Target, an Hpt domain-containing protein from Tepidicaulis: MSEDNADEILARAHAAVAALKEGYRAQLVQDIETLRACLHALEGEQTDAEAPLQELFVTSHNVKGQAGTFGYDLITSISELLCEFLRAKPALSDDVVLIVRAHVDALSLLVDHDVEGNGGELGTEVVEKLKRLQEAA

Starting nanobody binder, numbered sequentially along the chain: QVQLQESGGGLVQAGGSLRLSCAASGSDISIYDMGWYRQAPGKLRELVAAILSSGKIDYADSVKGRFTISRDNAKNTVYLQMNSLKAEDTAVYYCNAILLRGRRLSFYWGQGTQVTVSS

Co-folded model of the target and the binder:
């Protein structure tokens, strides 16, 4: 195989991987929009919070699984915290809404700014702050 | 409530040095966890260095020993001293501030400053 053919094959493989990564990032952006919509529903006048809380749970679970695959480790950690908080099926309260808002706001900003990795000590501090917020409820 | 303005970027030869500044207004930076991130074209934004409100400091492995973060509370400014620069350090550098107050976790970003390292 000539070097030109090998280079072409490699370039096509890199393009395919980049396209998959961009498509996966687009899904993360959509999931964040879903989280925001559910939060908005919780903050509004509600007769039944079960549906938005369930969708927050399902969507945060999906974000957790997707984010780890593409190097979004801090997003993975925060979405795991939110997912586990919602798995306990907390009764709706002002505290629960504030906790959900903190996690959704953090996830939204990290995705909007393409933040990757675990963030080192800064990322650890963010996760610890969110845990403390959950424990204060 | 805090506004962040980065400065000090530019074109520099490999092996050279730059000092970035992040001037804050609207709030005292001493209560914030502060960080520098960078984003190269086609890549995700990554943490470079952090200085927490506690004073604890951390660096990405790729910059340890070459970069130094510091905070001057009197000038309400965070600095990133970048030494022994490499082509791979080429990126837009963003200042970030994080605060948990009451029950609200807030993130603030500057607009970024371009650093270009020529070989």
């Amino acid at each position: 195989m000539s070097e030109d053919n090998a280079d072409e094959i490699l370039a096509r493989a890199h393009a395919a991987v980049a396209a998959l990564k961009e498509g996966y990032r687009a899904q993360l952006v959509q999931d964040i929009e879903t989280l925001r919509a559910c939060l908005h529903a919780l903050e509004g006048e509600q007769t039944d919070a079960e549906a938005p809380l369930q969708e927050l749970f399902v969507t945060s679970h999906n974000v957790k699984g997707q984010a780890g695959t593409f190097g979004y480790d801090l997003i993975t950690s925060i979405s795991e915290l939110l997912c586990e908080f919602l798995r306990a099926k907390p009764a709706l309260s002002d505290d629960v809404v504030l906790i959900v808002r903190a996690h959704v706001d953090a996830l939204s900003l990290l995705v909007d700014h393409d933040v990757e990795g675990n963030g080192g000590e800064l990322g650890t501090e963010v996760v610890e702050k969110l845990k403390r917020l959950q424990e204060a409820a | 409530q805090v506004q962040l303005q980065e400065s000090g970027g530019g074109l520099v030869q490999a092996g050279g040095s730059l000092r970035l500044s992040c001037a804050a207004s609207g709030s005292d930076i001493s209560i914030y966890d502060m960080g520098w991130y960078r984003q190269a074209p086609g890549k995700l934004r990554e943490l470079v260095a952090a200085i927490l409100s506690s004073g604890k400091i951390d660096y990405a492995d790729s910059v340890k020993g070459r970069f130094t973060i510091s905070r001057d509370n009197a000038k309400n400014t965070v600095y990133l001293q970048m030494n022994s620069l490499k082509a791979e350090d080429t990126a837009v550098y963003y200042c970030n501030a994080i605060l948990l107050r009451g029950r609200r976790l807030s993130f603030y970003w500057g607009q970024g400053t371009q650093v270009t390292v020529s070989s």

All structures and binding changes here are computational predictions, and none has been observed experimentally.

## Step 1: position 58

The first substitution, p.Asp58Asn, alters a CDR2 residue that lies against target Glu121 and hydrogen-bonds to its backbone. Predicted binding is weaker than for the starting design, which remains the reference, the best design so far. Asn58 keeps both interactions, and binder Leu47 gains contact with target Gly120. Removing a negative charge beside a glutamate looks favorable, so the contacts do not explain the loss.

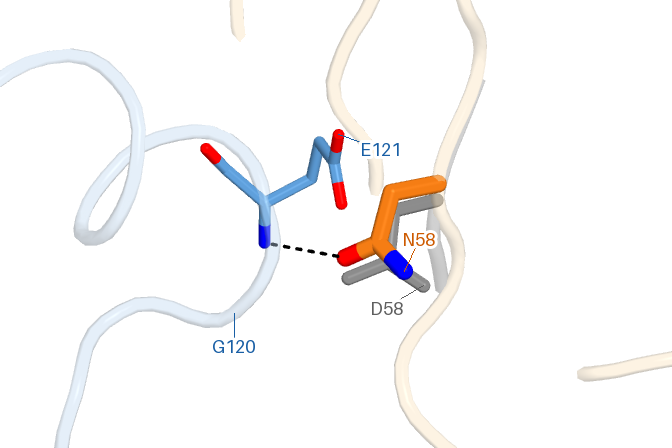
Close-up of p.Asp58Asn with target Gly120 and Glu121, showing the old side chain in gray, the new one in orange and target residues in blue. Dashes in these pictures mark polar contacts in a single prediction; a bond that most other predictions lack is treated as absent in the text.

## Step 2: positions 56, 100 and 105

In p.Lys56Ala/p.Leu100Phe/p.Leu105Met, the CDR2 lysine being replaced forms a salt bridge with target Glu121, while the CDR3 leucines meet target Lys129 and Leu130, respectively. The set is predicted to destabilize the complex greatly. The variant cannot be placed reliably on the target. Alanine cannot form the salt bridge, which may contribute, but either CDR3 change could also matter.

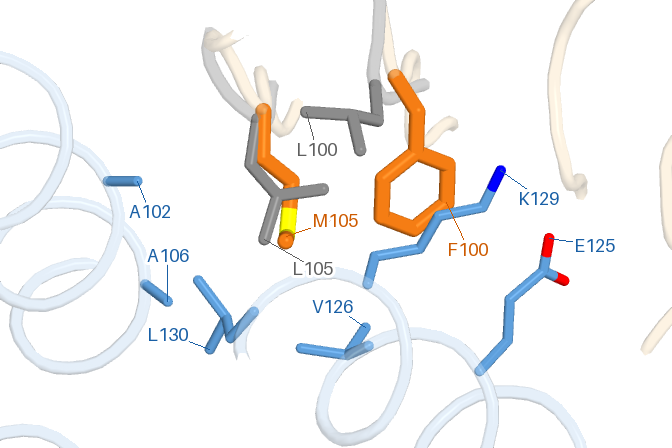
p.Leu105Met and p.Leu100Phe with target Ala102, Ala106, Glu125, Val126, Lys129 and Leu130.

## Step 3: position 52

Binder Leu52, in CDR2, rests against target Leu122 and Glu125, and p.Leu52Phe makes it aromatic. Predicted binding is much weaker. No dependable binding geometry emerges. The larger, rigid ring may be hard to accommodate among these particular neighbors, though there are no contacts to confirm it.

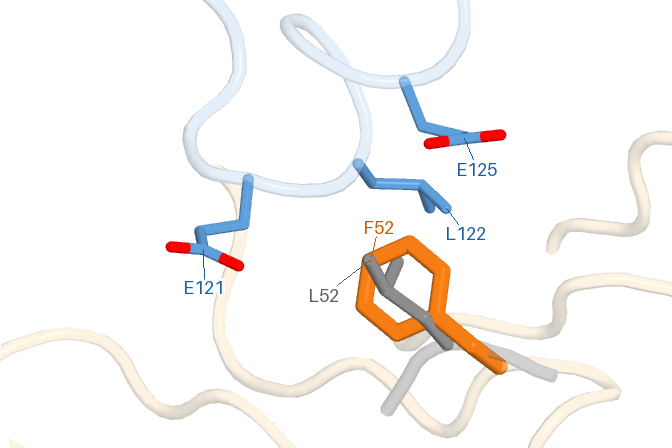
p.Leu52Phe beside target Glu121, Leu122 and Glu125.

## Step 4: positions 28, 101 and 103

Next, p.Asp28Ser/p.Arg101Ser/p.Arg103Gly removes charges from CDR1 and CDR3. Of the old residues, only Arg103 engages the target steadily, pairing with Asp95 and lying along Leu98 and Leu133. The combination is predicted to destabilize the complex. Gly103 merely grazes target Leu98, Ala102 and Leu133, the serines make no lasting contact, and binder Phe107 trades target Val126 for Leu110. The missing side chain at 103 is the likeliest cause, although it is not isolated.

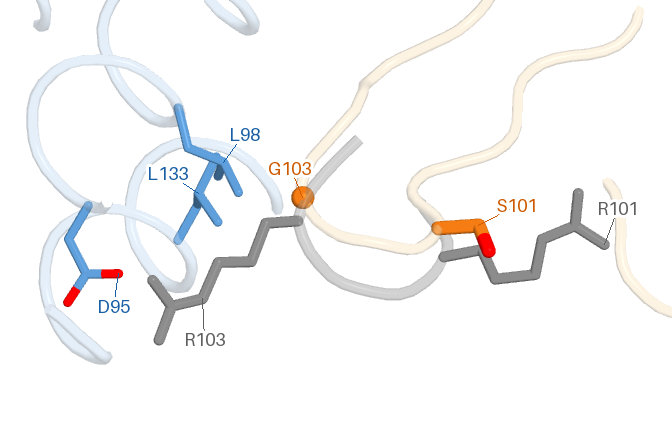
p.Arg103Gly and p.Arg101Ser with target Asp95, Leu98 and Leu133.

## Step 5: positions 103, 105 and 107

All of p.Arg103Gln/p.Leu105Asn/p.Phe107Ile falls in CDR3. Arg103 contacts target Asp95, Leu98 and Leu133; Leu105 contacts target Leu130; and Phe107 covers target Ala106, Leu109 and Val126. The variant has far weaker predicted binding, and its placement is uncertain. Polar amides and a smaller side chain at 107 probably suit this largely hydrophobic helical surface poorly.

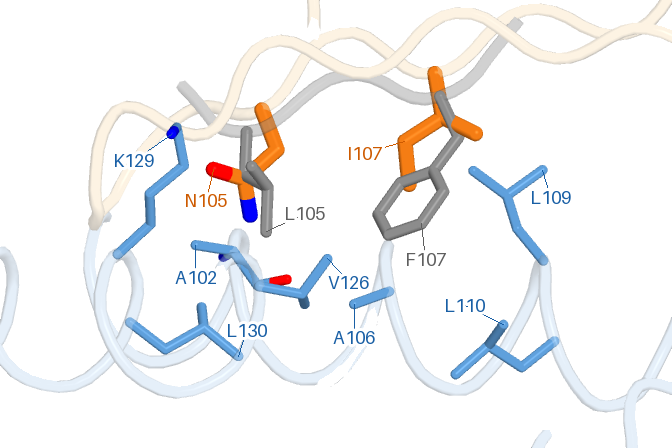
p.Phe107Ile and p.Leu105Asn, laid onto the earlier design's pose, with target Ala102, Ala106, Leu109, Leu110, Val126, Lys129 and Leu130.

## Step 6: positions 35, 50 and 107

With p.Gly35Phe/p.Ala50Lys/p.Phe107Trp, each side chain grows. Gly35 in CDR1 skims target Leu122, Ala50 in CDR2 sits against it, and Phe107 meets target Ala106, Leu109 and Val126. Predicted binding is weaker.

Phe35 reaches target Leu122 and Glu125, Lys50 pairs with target Glu121, and Trp107 adds target Leu110 and Leu122. However, the binder shifts: its framework Leu44 leaves target Tyr72 and Asp114, and its Arg45 loses backbone hydrogen bonding to Asp114. Added bulk around target Leu122 may push the framework out of place.

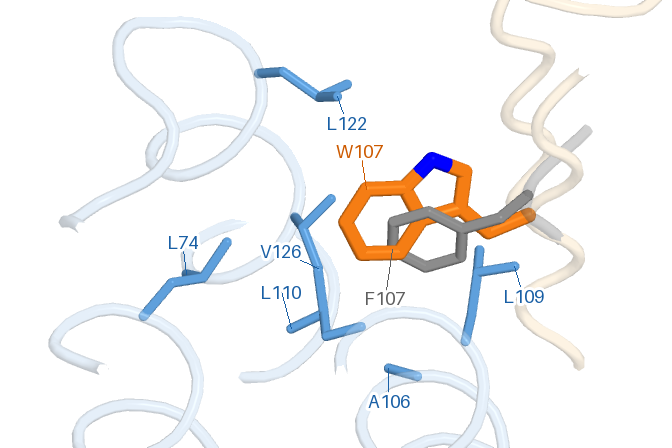
p.Phe107Trp with target Leu74, Ala106, Leu109, Leu110, Leu122 and Val126.

## Step 7: positions 50, 56 and 100

The substitutions p.Ala50Met/p.Lys56Phe/p.Leu100Met replace the binder's contacts with target Leu122, Glu121 and Lys129, in that order. A large destabilization of the complex is predicted, with no trustworthy arrangement of the chains. Crowding at 50 and loss of the Lys56 salt bridge are plausible causes, each echoing an earlier step, but they cannot be separated.

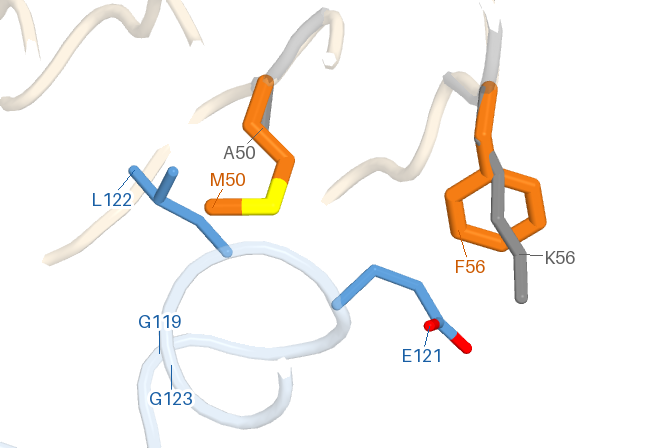
p.Lys56Phe and p.Ala50Met, laid onto the earlier design's pose, with target Gly119, Glu121, Leu122 and Gly123.

## Step 8: position 107

Here p.Phe107Trp is made alone, enlarging the CDR3 ring that lies on target Ala106, Leu109 and Val126. It is predicted to stabilize the complex, and the variant becomes the reference. Trp107 keeps those partners and adds target Leu110, while binder Leu105 moves from target Leu130 to Ala106. The broader indole probably fills this hydrophobic patch better, which suggests that the loss in step 6 involves the accompanying substitutions.

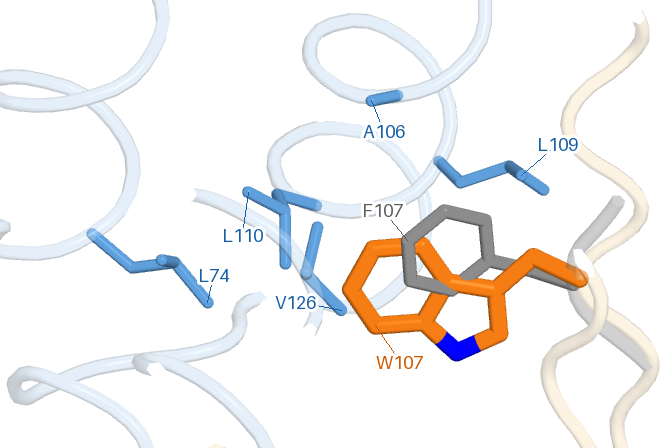
p.Phe107Trp among target Leu74, Ala106, Leu109, Leu110 and Val126.

## Step 9: positions 57, 58 and 103

In p.Ile57Thr/p.Asp58Glu/p.Arg103Gly, CDR2 Ile57 has no steady partner, Asp58 bonds to the backbone of target Glu121, and Arg103 spans target Asp95, Leu98 and Leu133. Predicted binding becomes much weaker. Thr57 remains uninvolved. Glu58 touches target Gly120 and Glu121 but loses the hydrogen bond and brings its charge near Glu121, while Gly103 makes only glancing contact. Repulsion and lost packing probably add up.

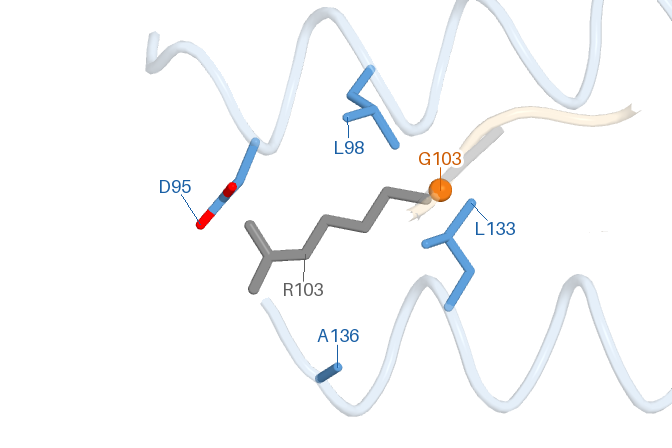
p.Arg103Gly with target Asp95, Leu98, Leu133 and Ala136.

## Step 10: positions 100, 103 and 107

CDR3 changes again with p.Leu100Gln/p.Arg103Phe/p.Trp107Val. Leu100 adjoins target Lys129, Arg103 has its salt bridge to target Asp95, and Trp107 covers target Ala106, Leu109, Leu110 and Val126. Together they are predicted to destabilize the complex severely, leaving the binding mode unresolved. Valine is probably too small for the tryptophan's patch, though the other substitutions may contribute.

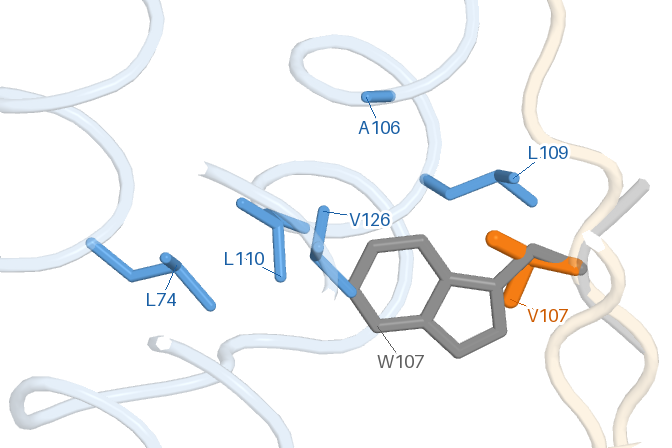
p.Trp107Val, laid onto the earlier design's pose, with target Leu74, Ala106, Leu109, Leu110 and Val126.

## Step 11: positions 35, 52 and 56

The set p.Gly35Met/p.Leu52Asn/p.Lys56Arg alters Gly35, which brushes target Leu122; Leu52, now against target Glu121, Leu122 and Glu125; and Lys56, paired with target Glu121. Predicted binding is far weaker, and the model settles on no reliable complex. Bulk at 35 and a polar group at 52 could both disturb the nonpolar surroundings of target Leu122.

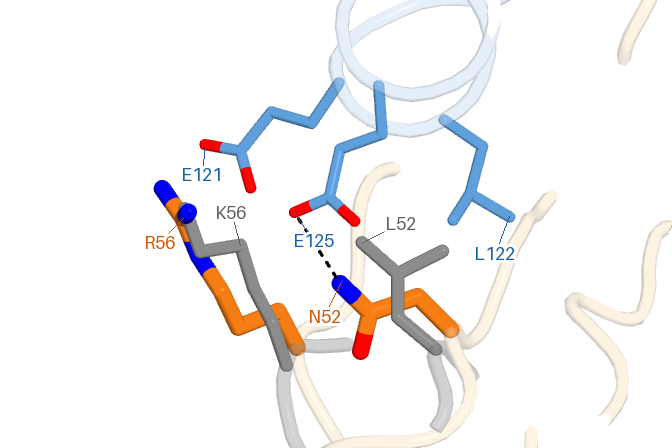
p.Leu52Asn and p.Lys56Arg near target Glu121, Leu122 and Glu125.

## Step 12: positions 35, 56 and 96

In p.Gly35Ser/p.Lys56Arg/p.Asn96His, Gly35 and CDR3 Asn96 lie at the fringe of target Leu122, and Lys56 both leans on and pairs with target Glu121. The expected effect is to destabilize the complex. Ser35 and His96 remain marginal contacts, while Arg56 keeps the salt bridge without the close packing. That small difference offers only a partial explanation.

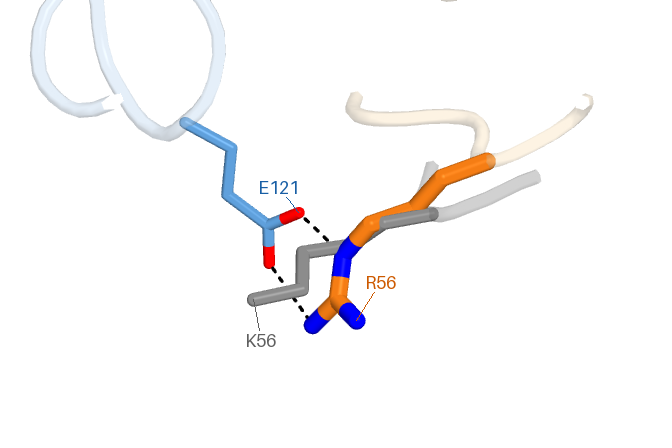
p.Lys56Arg beside target Glu121.

## Step 13: positions 31, 102 and 107

The substitutions p.Ile31Leu/p.Gly102Arg/p.Trp107Phe change CDR1 and CDR3 residues that lack steady contacts, along with the tryptophan on target Ala106, Leu109, Leu110 and Val126. Predicted binding is weaker. Leu31 and Arg102 find no lasting partner, Phe107 loses target Leu110, and binder Leu105 returns from target Ala106 to Leu130. This mirrors step 8, making the smaller ring the likely cause.

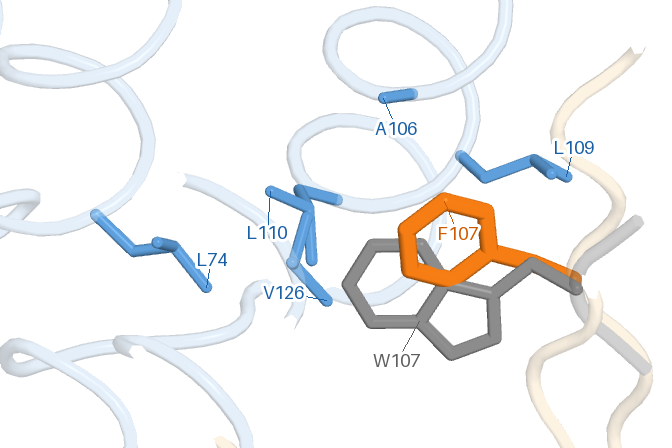
p.Trp107Phe with target Leu74, Ala106, Leu109, Leu110 and Val126.

## Step 14: positions 52, 58 and 103

Next is p.Leu52Phe/p.Asp58Asn/p.Arg103Leu. Leu52 touches target Glu121, Leu122 and Glu125; Asp58 bonds to the Glu121 backbone; and Arg103 pairs with target Asp95 beside Leu98 and Leu133. The combination is predicted to stabilize the complex and is carried forward as the reference.

Phe52 and Leu103 keep their predecessors' neighbors, and Asn58 still touches target Glu121, although the salt bridge at 103 and the hydrogen bond at 58 disappear. Binder Tyr37 leaves target Leu122 and hydrogen-bonds to the backbone of target Gly119, among other small adjustments. Leucine may suit the nonpolar surface at target Leu98 and Leu133, but no substitution can be credited individually. Phe52 and Asn58 each weakened predicted binding alone in the starting design, so their effects appear to depend on context.

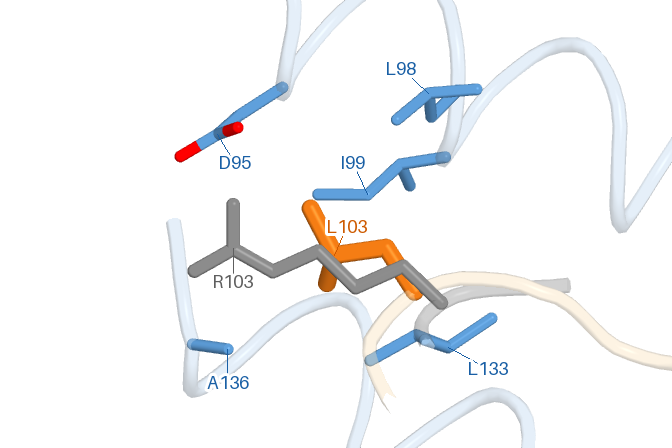
p.Arg103Leu with target Asp95, Leu98, Ile99, Leu133 and Ala136.

## Step 15: positions 57, 100 and 102

Before p.Ile57Thr/p.Leu100Ala/p.Gly102Tyr, Ile57 has no steady contact, Leu100 reaches target Lys129, Arg132 and Leu133, and Gly102 skims target Leu133. Predicted binding is essentially unchanged, and the reference stays. Thr57 remains uninvolved, Ala100 keeps only target Lys129, Tyr102 grazes target Leu98, and binder Leu105 gains target Ala102. Either these contacts matter little or the gains offset the losses.

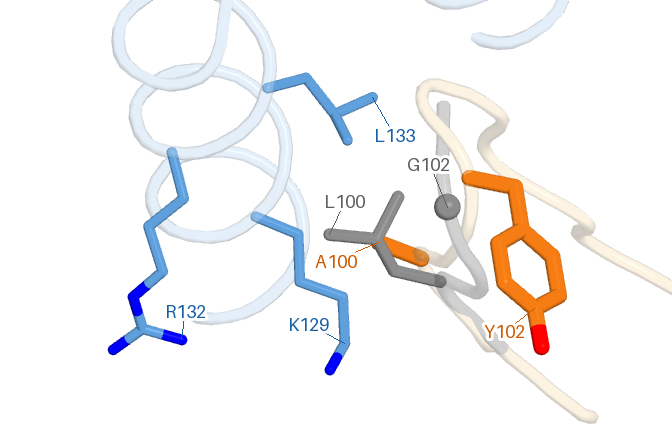
p.Leu100Ala and p.Gly102Tyr with target Lys129, Arg132 and Leu133.

## Step 16: position 31

On its own, p.Ile31Leu swaps a CDR1 residue with no steady target contact for its isomer. No appreciable change in binding is predicted, so the reference is retained. Leu31 likewise stays clear of the target, consistent with a conservative change outside the interface.

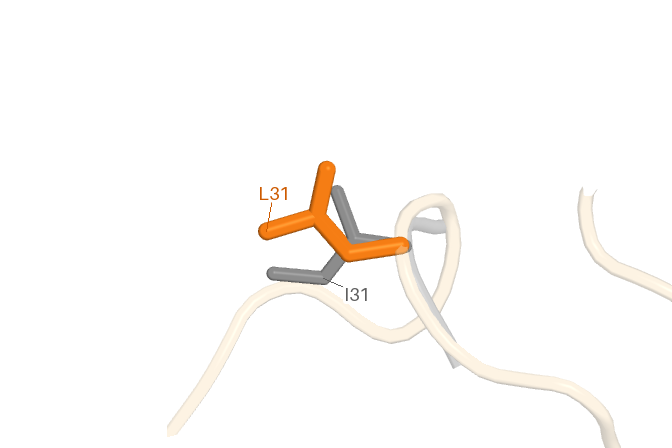
p.Ile31Leu, with no target residue close enough to be drawn.

## Step 17: positions 31, 96 and 101

In p.Ile31Leu/p.Asn96Thr/p.Arg101Ser, neither Ile31 nor Arg101 engages the target steadily, and Asn96 only brushes target Leu122. Predicted binding is stronger, and this variant becomes the reference. The new residues are just as peripheral, so contacts do not explain the gain. Since Leu31 alone is neutral, Thr96, Ser101 or the combination is probably responsible, perhaps through the shape of CDR3.

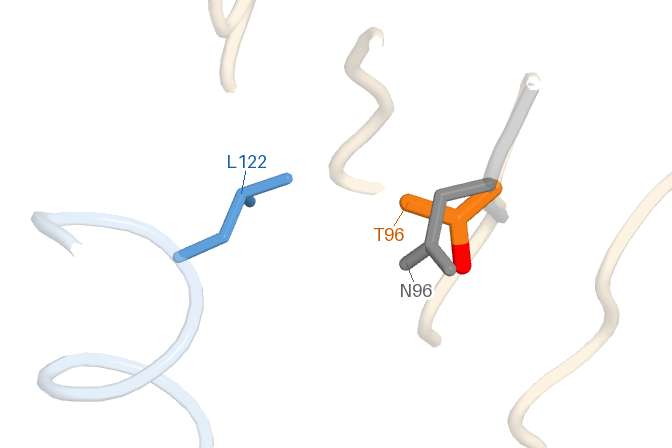
p.Asn96Thr near target Leu122.

## Step 18: position 100

The substitution p.Leu100Glu puts an acid where the CDR3 leucine lies against target Lys129 and Leu133. Predicted binding stays about the same, and the reference is kept. Glu100 preserves both contacts and adds a salt bridge to target Arg132. The cost of partly stripping water from the charges may cancel their attraction.

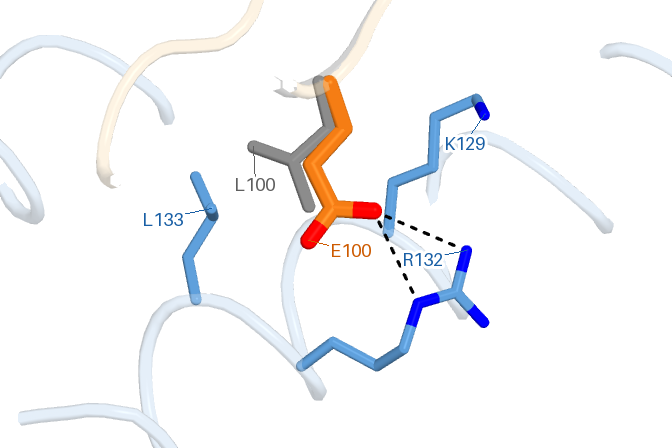
p.Leu100Glu with target Lys129, Arg132 and Leu133.

## The resulting design

The best design comes from step 17 and carries p.Ile31Leu/p.Leu52Phe/p.Asp58Asn/p.Asn96Thr/p.Arg101Ser/p.Arg103Leu/p.Phe107Trp. Its interface is modelled with confidence, and its predicted binding is much stronger than the starting design's.

Final sequence: QVQLQESGGGLVQAGGSLRLSCAASGSDISLYDMGWYRQAPGKLRELVAAIFSSGKINYADSVKGRFTISRDNAKNTVYLQMNSLKAEDTAVYYCTAILLSGLRLSWYWGQGTQVTVSS

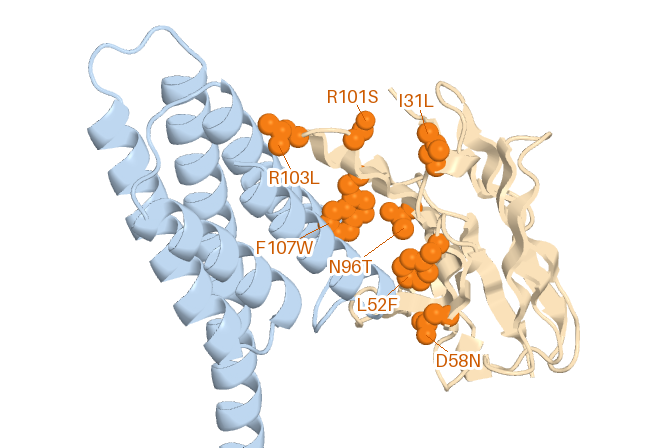
The whole final complex, with the target in pale blue, the binder in pale orange and side chains that differ from the start as orange spheres.

## What the predictions favor

The predictions favor hydrophobic CDR3 side chains on the target's helices. The clearest preference is tryptophan at binder position 107, covering target Ala106, Leu109, Leu110 and Val126. Binder Ile98, Leu103 and Leu105 extend this surface toward target Leu122, Leu98, Leu130 and Leu133. Position 103 can do without its salt bridge when it holds leucine, at least alongside Phe52 and Asn58, whereas position 100 accepts leucine or glutamate.

Around target Glu121 and Leu122, the favored binder has small residues at 35 and 50, a hydrophobic one at 52 and lysine at 56. Binder Asp33 pairs with target Lys129. Framework Tyr37, Gln39, Leu44, Arg45 and Trp109 hold the target's His113 to Gly119 stretch, though none of these is varied.

The predictions argue against shrinking binder position 107 and, on the evidence of combined substitutions, against glycine at 103, glutamate at 58, bulk at 35 or 50 and replacing Lys56. An added salt bridge does not guarantee stronger predicted binding, and a substitution disfavored alone can still belong to a favored combination.